# Side-chain swaps in a minibinder against a YdhG-like protein

The starting design is a helical minibinder of 93 residues, modelled against a YdhG-like domain-containing protein. All structures and binding outcomes described here come from computation, and none has been measured.

Target sequence: MQTDCTEPRTIDEYISAFPQDVQQILEKIRITIQTAAPEAKETITYRIPTFTLGGSLVHFAAFKKHIGFYPTPTGIERFKKELSAFKGAKGSVKFPLNEPIPYALISEIVRFRVRENLERGNAGGQQKKDQAG

Starting binder sequence: SEEYERKFNEVLNMARRLLKGEMDMMEPDINLDKIFDDLDDVPEAYKLVDKLAEEVKNGMKPKKALKKFRKRLKKFMKKYKKRKEEEERRRNQ

Folding the sequences together gives this model.
Amino acid sequence: MQTDCTEPRTIDEYISAFPQDVQQILEKIRITIQTAAPEAKETITYRIPTFTLGGSLVHFAAFKKHIGFYPTPTGIERFKKELSAFKGAKGSVKFPLNEPIPYALISEIVRFRVRENLERGNAGGQQKKDQAG
Amino acid sequence: SEEYERKFNEVLNMARRLLKGEMDMMEPDINLDKIFDDLDDVPEAYKLVDKLAEEVKNGMKPKKALKKFRKRLKKFMKKYKKRKEEEERRRNQ
């Protein structure tokens, strides 16, 4: 059931549209990401909570029976073993709402994505000095 | 099979209504997160709609833009169906 009659502009507005128990889960995911990526900025992209840090970092959203988490294909591939118990796709994973959300794993994945984005920004903007030999 | 055709038609109908101006400004009628539940799909589906809207805003005739949108949606839905069928096969093993 859609509980939001307008497109949310902030993650606060997005979260407020859900039942209280889902709000608590979403807020804890949000805090987990903020703590792992303190320099990331919050926004809404395509009606989906989004964190950016030199580009897209991660997305998350609530669905009827699960939380969707999108750390991109490289994040999924890097943590493929740790994520093996969860259903997913190339760049996203589903965390069932009737099971514990793996906040510690989310934190690890976000920290990886932060490193990846910062390294990509360095490579894309300018290269570090090449090795002398 | 019927599930994928229904999703295709839902997205296509949303695009048609968007271009005809029949969507309500007070309530957003484009809710692709109700149609797709993987975050691999929801942003990509929105990108298709954004491209349609941008092309028309930049002067493309709505009929031509919708024809291109339909082709892109067919390609997206083919990939989606293939992935979902593969996931179902693995879960049944």

The binder sits with its third helix and the preceding loop against the target's strands and neighbouring loops. Binder Leu39 lies among the target's Ile48, His59, Phe60, Ala61, Phe63, Gly68, Phe69 and Tyr70. Beside it, binder Asp40 hydrogen-bonds to the target loop running from Lys90 to Ser92, while Asp37 and Asp38 form salt bridges with target Lys94. Farther along the helix, binder Tyr46 meets the target's own Tyr46 and Arg47.

Each candidate is built from the best design so far, called the parent, and is compared with it.

## Candidate 1

Glu27Tyr + Phe36Lys gives a much poorer predicted binder. In the parent, Glu27 on the second helix has no lasting contact with the target, and Phe36 in the loop only grazes target Phe63. The candidate cannot be placed reliably on the target, so its contacts offer no explanation. Trading an aromatic ring for a charge could disturb the loop, but the two swaps cannot be judged separately. Neither is kept.

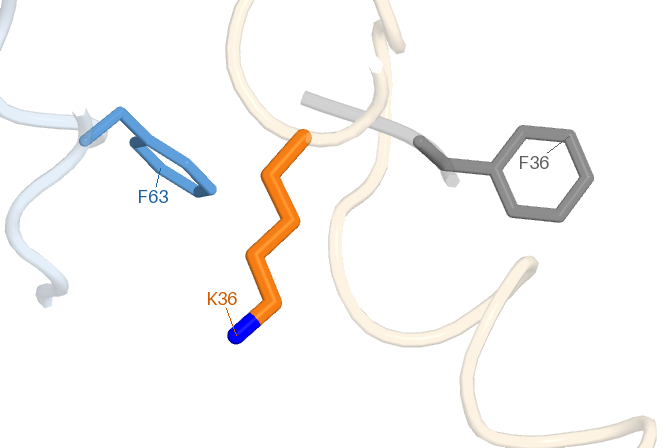
Phe36Lys is shown near target Phe63, with the old side chain in gray, the new one in orange and target residues in blue, as in all the close-ups. Here and below, any dashes link polar atoms that lie close in one sampled model; the description keeps to bonds found in a majority of the models.

## Candidate 2

Asp33Ile is expected to reduce affinity. Asp33, on the binder's second helix, sits at the very edge of contact with target Phe63. A hydrophobic side chain would seem a reasonable neighbour for that ring, yet the model finds no dependable binding mode, and the cause remains unclear. The starting design is still the parent.

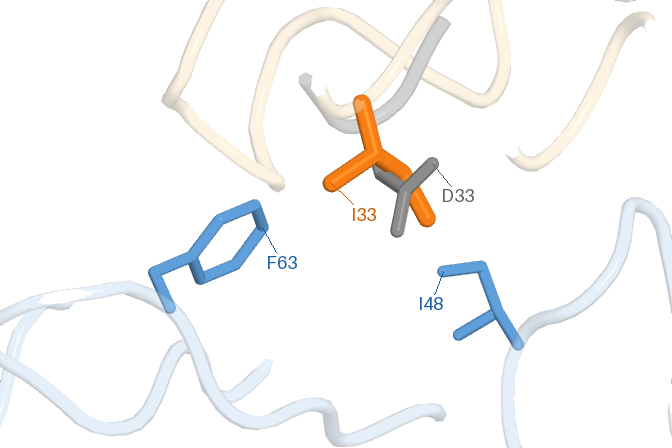
Asp33Ile is overlaid on the parent's pose, beside target Ile48 and Phe63.

## Candidate 3

With Glu27Arg + Asp40Asn, predicted affinity is lower, and the binder's position is again uncertain. In the parent, Asp40 rests against target Tyr70 and Ala89 and hydrogen-bonds to the backbone of Lys90, Gly91 and Ser92. A carboxylate suits a run of backbone NH groups because both its oxygens accept hydrogen bonds, whereas asparagine is neutral and replaces one oxygen with a donor. That could explain the loss, although the charge reversal at position 27 may also contribute. Both swaps are discarded.

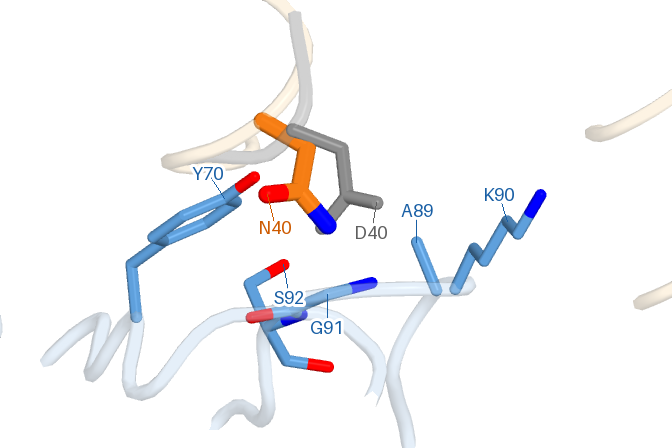
Asp40Asn is overlaid on the parent's pose, with target Tyr70 and the loop from Ala89 to Ser92.

## Candidate 4

Pro43Ile is expected to enhance affinity greatly. Pro43, in the third helix, merely brushes target Tyr46. Isoleucine packs against that residue and also reaches target Ile48, His59 and Tyr70, while binder Leu39 gives up its contact with target Ala61.

The likely explanation is that a branched hydrocarbon covers a largely nonpolar surface that the compact proline ring leaves unfilled. Removing proline also restores a backbone NH, which may steady the helix. This candidate becomes the parent.

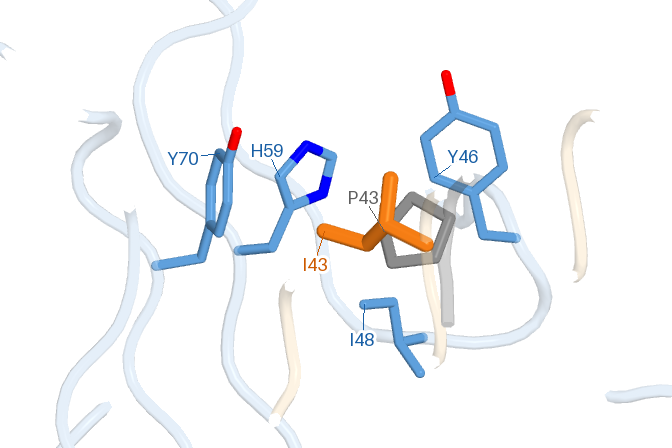
Pro43Ile is shown among target Tyr46, Ile48, His59 and Tyr70.

## Candidate 5

Tyr46Leu lowers predicted affinity. The binder's tyrosine, in the third helix, lies against both Tyr46 and Arg47 of the target, but leucine retains only the first. Binder Asp50 picks up a contact with target Tyr46, while Ile43 loses its own and Asp37 stops packing against target His66. An aromatic ring offers a broad face to a neighbouring ring or an arginine, and leucine probably cannot cover the same surface. The tyrosine stays.

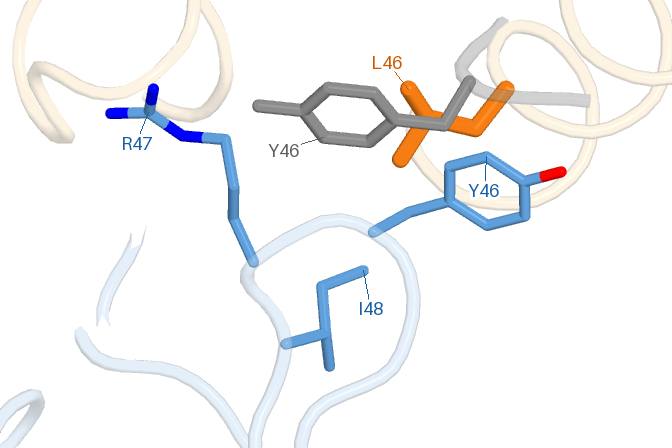
Tyr46Leu is shown with target Tyr46, Arg47 and Ile48.

## Candidate 6

Asp50Glu leaves predicted affinity about the same. The extra methylene turns a marginal touch between the third helix and target Tyr46 into a packing contact, with no change in charge. An added contact at the rim need not bring a benefit, perhaps because a flexible, polar side chain buries little surface there. The parent is unchanged.

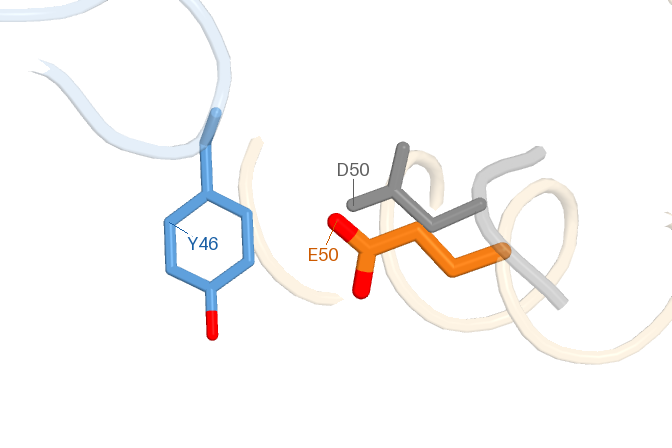
Asp50Glu is shown next to target Tyr46.

## Candidate 7

Asp37Arg makes a poorer predicted binder. In the parent, this loop aspartate packs against target His66, hydrogen-bonds to it through the backbone, and pairs with target Lys94. Arginine preserves only the backbone bond, which needs no particular side chain. Losing the salt bridge and bringing a positive charge near the lysine probably account for the decline, and the swap is dropped.

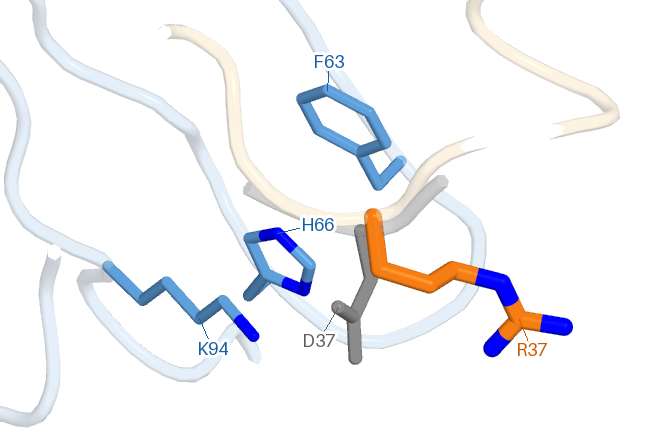
Asp37Arg is shown with target Phe63, His66 and Lys94.

## Candidate 8

Asp33Ile, now made in the parent carrying Ile43, is expected to enhance affinity. Here the aspartate already packs against target Phe63, and isoleucine takes over that contact. Binder Asp37 loses its packing against target His66.

A hydrocarbon plausibly suits the phenyl ring better than a carboxylate, which is costly to strip of water. The same swap lowered predicted affinity in candidate 2, however, so its value depends on context. Ile43 may settle the binder so that position 33 rests on the ring and can benefit. The swap is carried forward into a new parent.

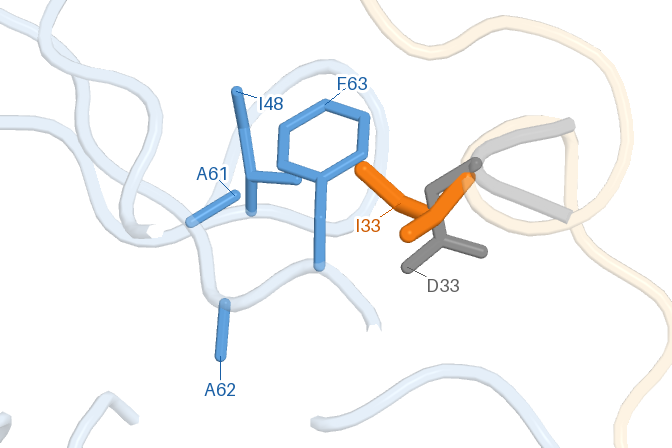
Asp33Ile is shown beside target Ile48, Ala61, Ala62 and Phe63.

## Candidate 9

Val42Leu has essentially no effect on predicted affinity. Both side chains pack from the third helix against target Phe63, and the larger leucine finds no additional partner. The position appears to accept either aliphatic residue, and valine is retained.

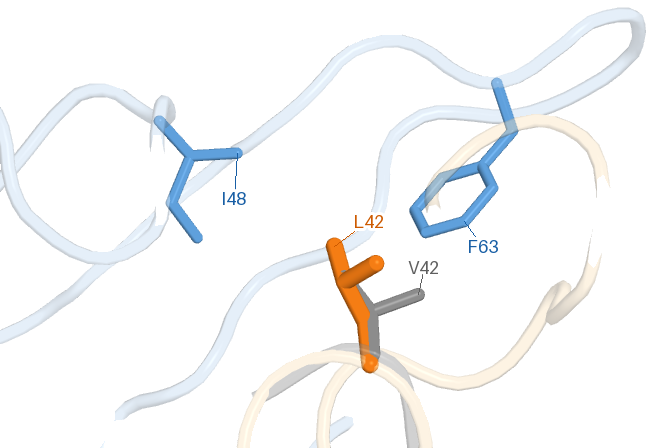
Val42Leu is shown near target Ile48 and Phe63.

## Candidate 10

With Tyr46Pro, predicted affinity is far lower. The contacts with target Tyr46 and Arg47 disappear, and proline makes no stable ones of its own. Besides removing the aromatic surface, proline within a helix breaks a backbone hydrogen bond and may distort the segment that carries Leu39 and Ile43. The parent stands.

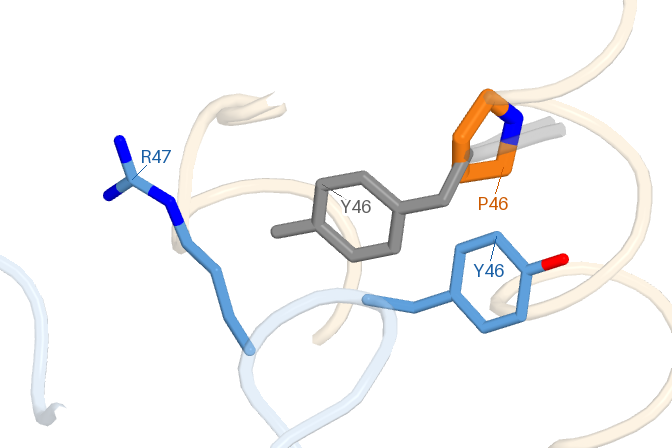
Tyr46Pro is shown opposite target Tyr46 and Arg47.

## Candidate 11

Glu27Ala + Asp40Pro is expected to reduce affinity sharply. Alanine loses the glutamate's faint contact with target Thr6. Proline lies against target Tyr70 and Ser92 but makes none of the aspartate's hydrogen bonds to the loop from Lys90 to Ser92. The binder shifts, bringing Met26 onto target Thr6 and Glu7 and drawing Ile43 away from target Tyr70.

The lost hydrogen bonds are the likeliest cause, in keeping with candidate 3. Both candidates also alter Glu27, however, so neither isolates the role of Asp40. The pair is not kept.

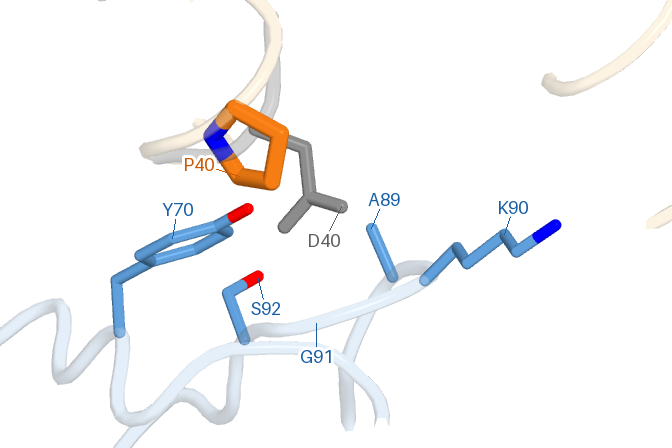
Asp40Pro is shown with target Tyr70 and the loop from Ala89 to Ser92.

## Candidate 12

Pro28Ile + Asp29Ala yields a better predicted binder. Both positions lie in the second helix, and position 28 has no consistent target contact before or after. Asp29 only skims target Thr6, whereas Ala29 packs against target Arg47. Nearby, binder Met26 gains contacts with target Glu7, Pro8 and Arg47, while Leu39 loses target Phe69.

Replacing proline may regularize the helix, and a small, helix-favoring alanine may let it approach the target more closely. The gain belongs to the pair, since neither swap is tested alone. Both pass into the new parent.

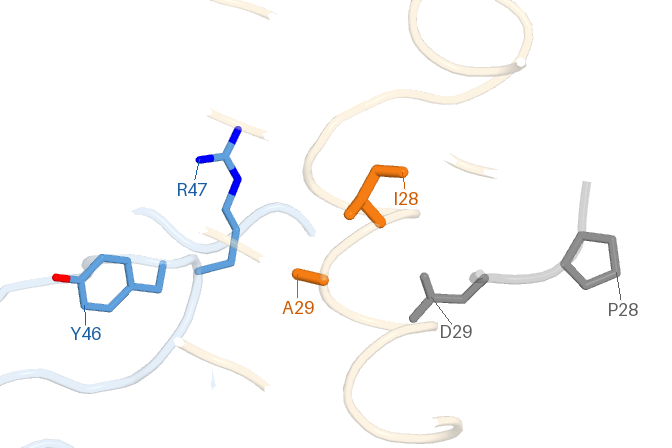
Pro28Ile + Asp29Ala is shown near target Tyr46 and Arg47, with the old binder overlaid on the new pose.

## Candidate 13

Predicted affinity falls steeply with Asp38Asn + Lys47Arg. In the binder's loop, asparagine keeps the contact with target Ala89 but loses both the packing and the salt bridge with target Lys94. In the third helix, arginine fails to maintain the lysine's contact with target Tyr46. Binder Leu39 also regains target Phe69 while losing Ile48 and His59.

Although both swaps look conservative, each removes an interaction, and together they seem to unseat the leucine. Their separate shares are unknown, and neither is adopted.

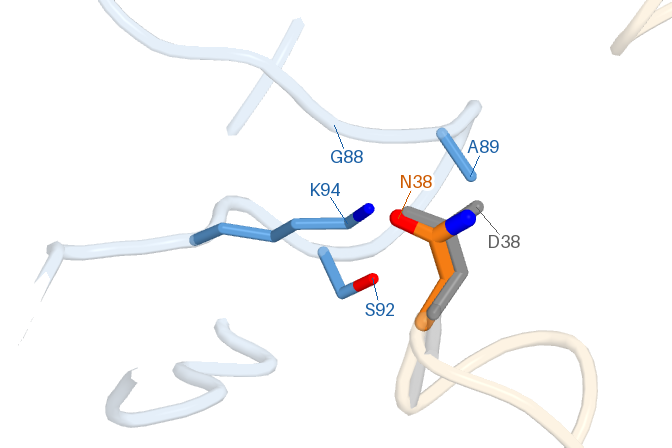
Asp38Asn is shown with target Gly88, Ala89, Ser92 and Lys94.

## Candidate 14

Tyr46Asn is a much poorer predicted binder. In this parent, the binder's tyrosine hydrogen-bonds to target Arg47 as well as packing against it and target Tyr46. Asparagine touches only target Tyr46, and the binder moves. This separates binder Arg91 from the similarly charged target Lys87, but any relief is evidently insufficient.

Leucine, proline and asparagine all lose Arg47, which suggests that the position needs tyrosine's reach and flat ring. The tyrosine remains.

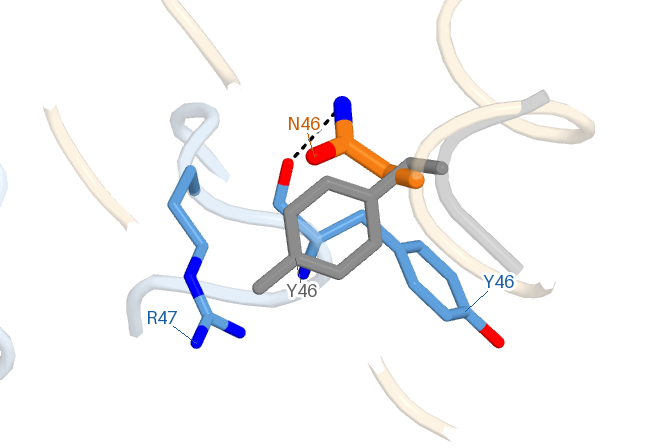
Tyr46Asn is shown facing target Tyr46 and Arg47.

## Candidate 15

Ile33Ala is expected to reduce affinity substantially. Alanine still touches target Phe63, but binder Met26 loses its contact with target Glu7. A methyl group covers much less of a ring than isoleucine does, and it may support the second helix less well. Together with candidate 8, this suggests that nonpolar bulk matters here once Ile43 is present. Isoleucine is kept.

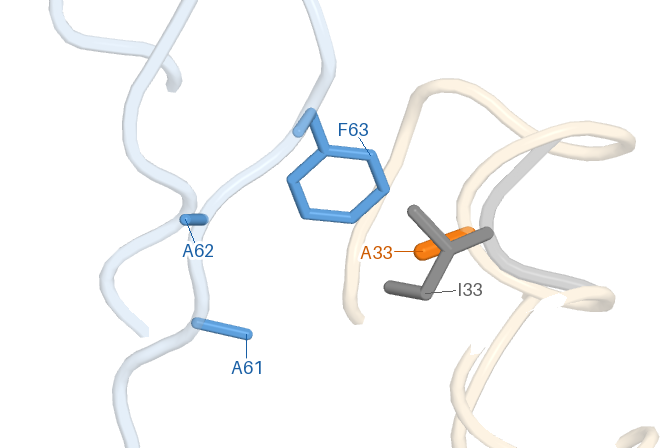
Ile33Ala is shown beside target Ala61, Ala62 and Phe63.

## Candidate 16

With Leu39Lys, predicted affinity is much lower, and no convincing bound arrangement emerges. The parent's leucine nestles among target Ile48, His59, Phe60, Ala61, Phe63, Gly68 and Tyr70, and its backbone hydrogen-bonds to target Ser92. Lysine would put a positive charge into this mostly nonpolar pocket with no acidic partner, which probably explains the result. The swap is discarded.

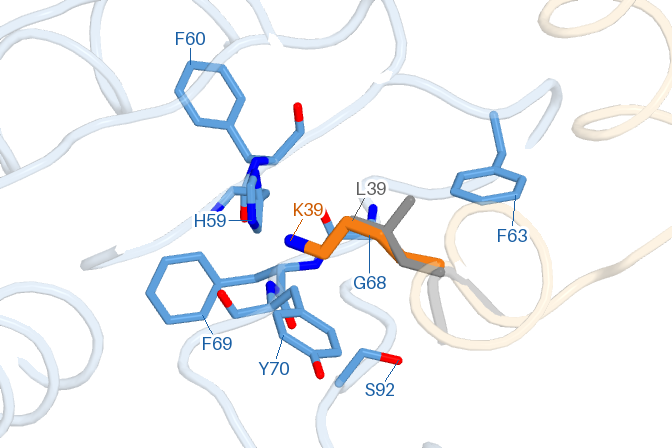
Leu39Lys is overlaid on the parent's pose, among target His59, Phe60, Phe63, Gly68, Phe69, Tyr70 and Ser92.

## The resulting design

The best design is candidate 12, which carries Pro28Ile + Asp29Ala + Asp33Ile + Pro43Ile. Its predicted affinity is far higher than that of the starting design, and its interface is modelled with confidence.

Final binder sequence: SEEYERKFNEVLNMARRLLKGEMDMMEIAINLIKIFDDLDDVIEAYKLVDKLAEEVKNGMKPKKALKKFRKRLKKFMKKYKKRKEEEERRRNQ

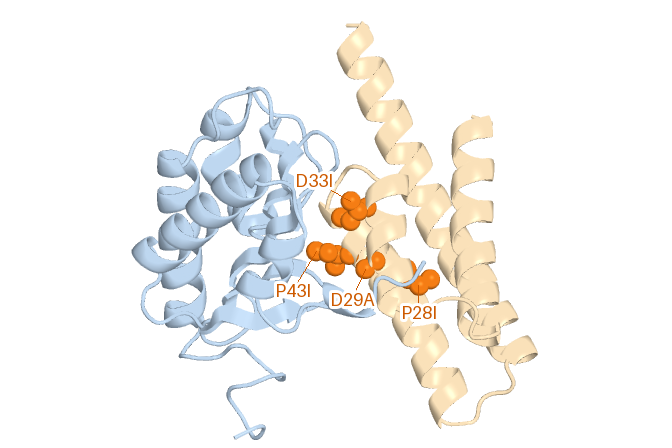
The final complex is shown with the target in pale blue, the binder in pale orange and the side chains that differ from the start as orange spheres.

## What this target wants from a binder

The predictions favor a hydrophobic core on the target's strands. Binder Leu39 fills the central pocket, and Ile43 extends the packing across target Tyr46, Ile48, His59 and Tyr70. With Ile43 in place, target Phe63 is best served by a bulky nonpolar residue at binder position 33, while position 42 takes valine or leucine about equally well.

Around that core, the predictions favor tyrosine at binder position 46, against target Tyr46 and Arg47, and an acidic loop at positions 37 and 38, near target Lys94. Asp40, which hydrogen-bonds to the target loop at Gly91 and Ser92, is worth preserving, although the evidence for it, as for Asp38 and Lys47, comes only from paired swaps. Ile28 and Ala29 are favored together, with Met26 lying against target Glu7, Pro8 and Arg47.

The changes to avoid, by these predictions, are a positive charge at binder position 37 or 39, shrinking Ile33 to alanine, losing the ring at position 46, and placing proline in the contact stretch of the third helix.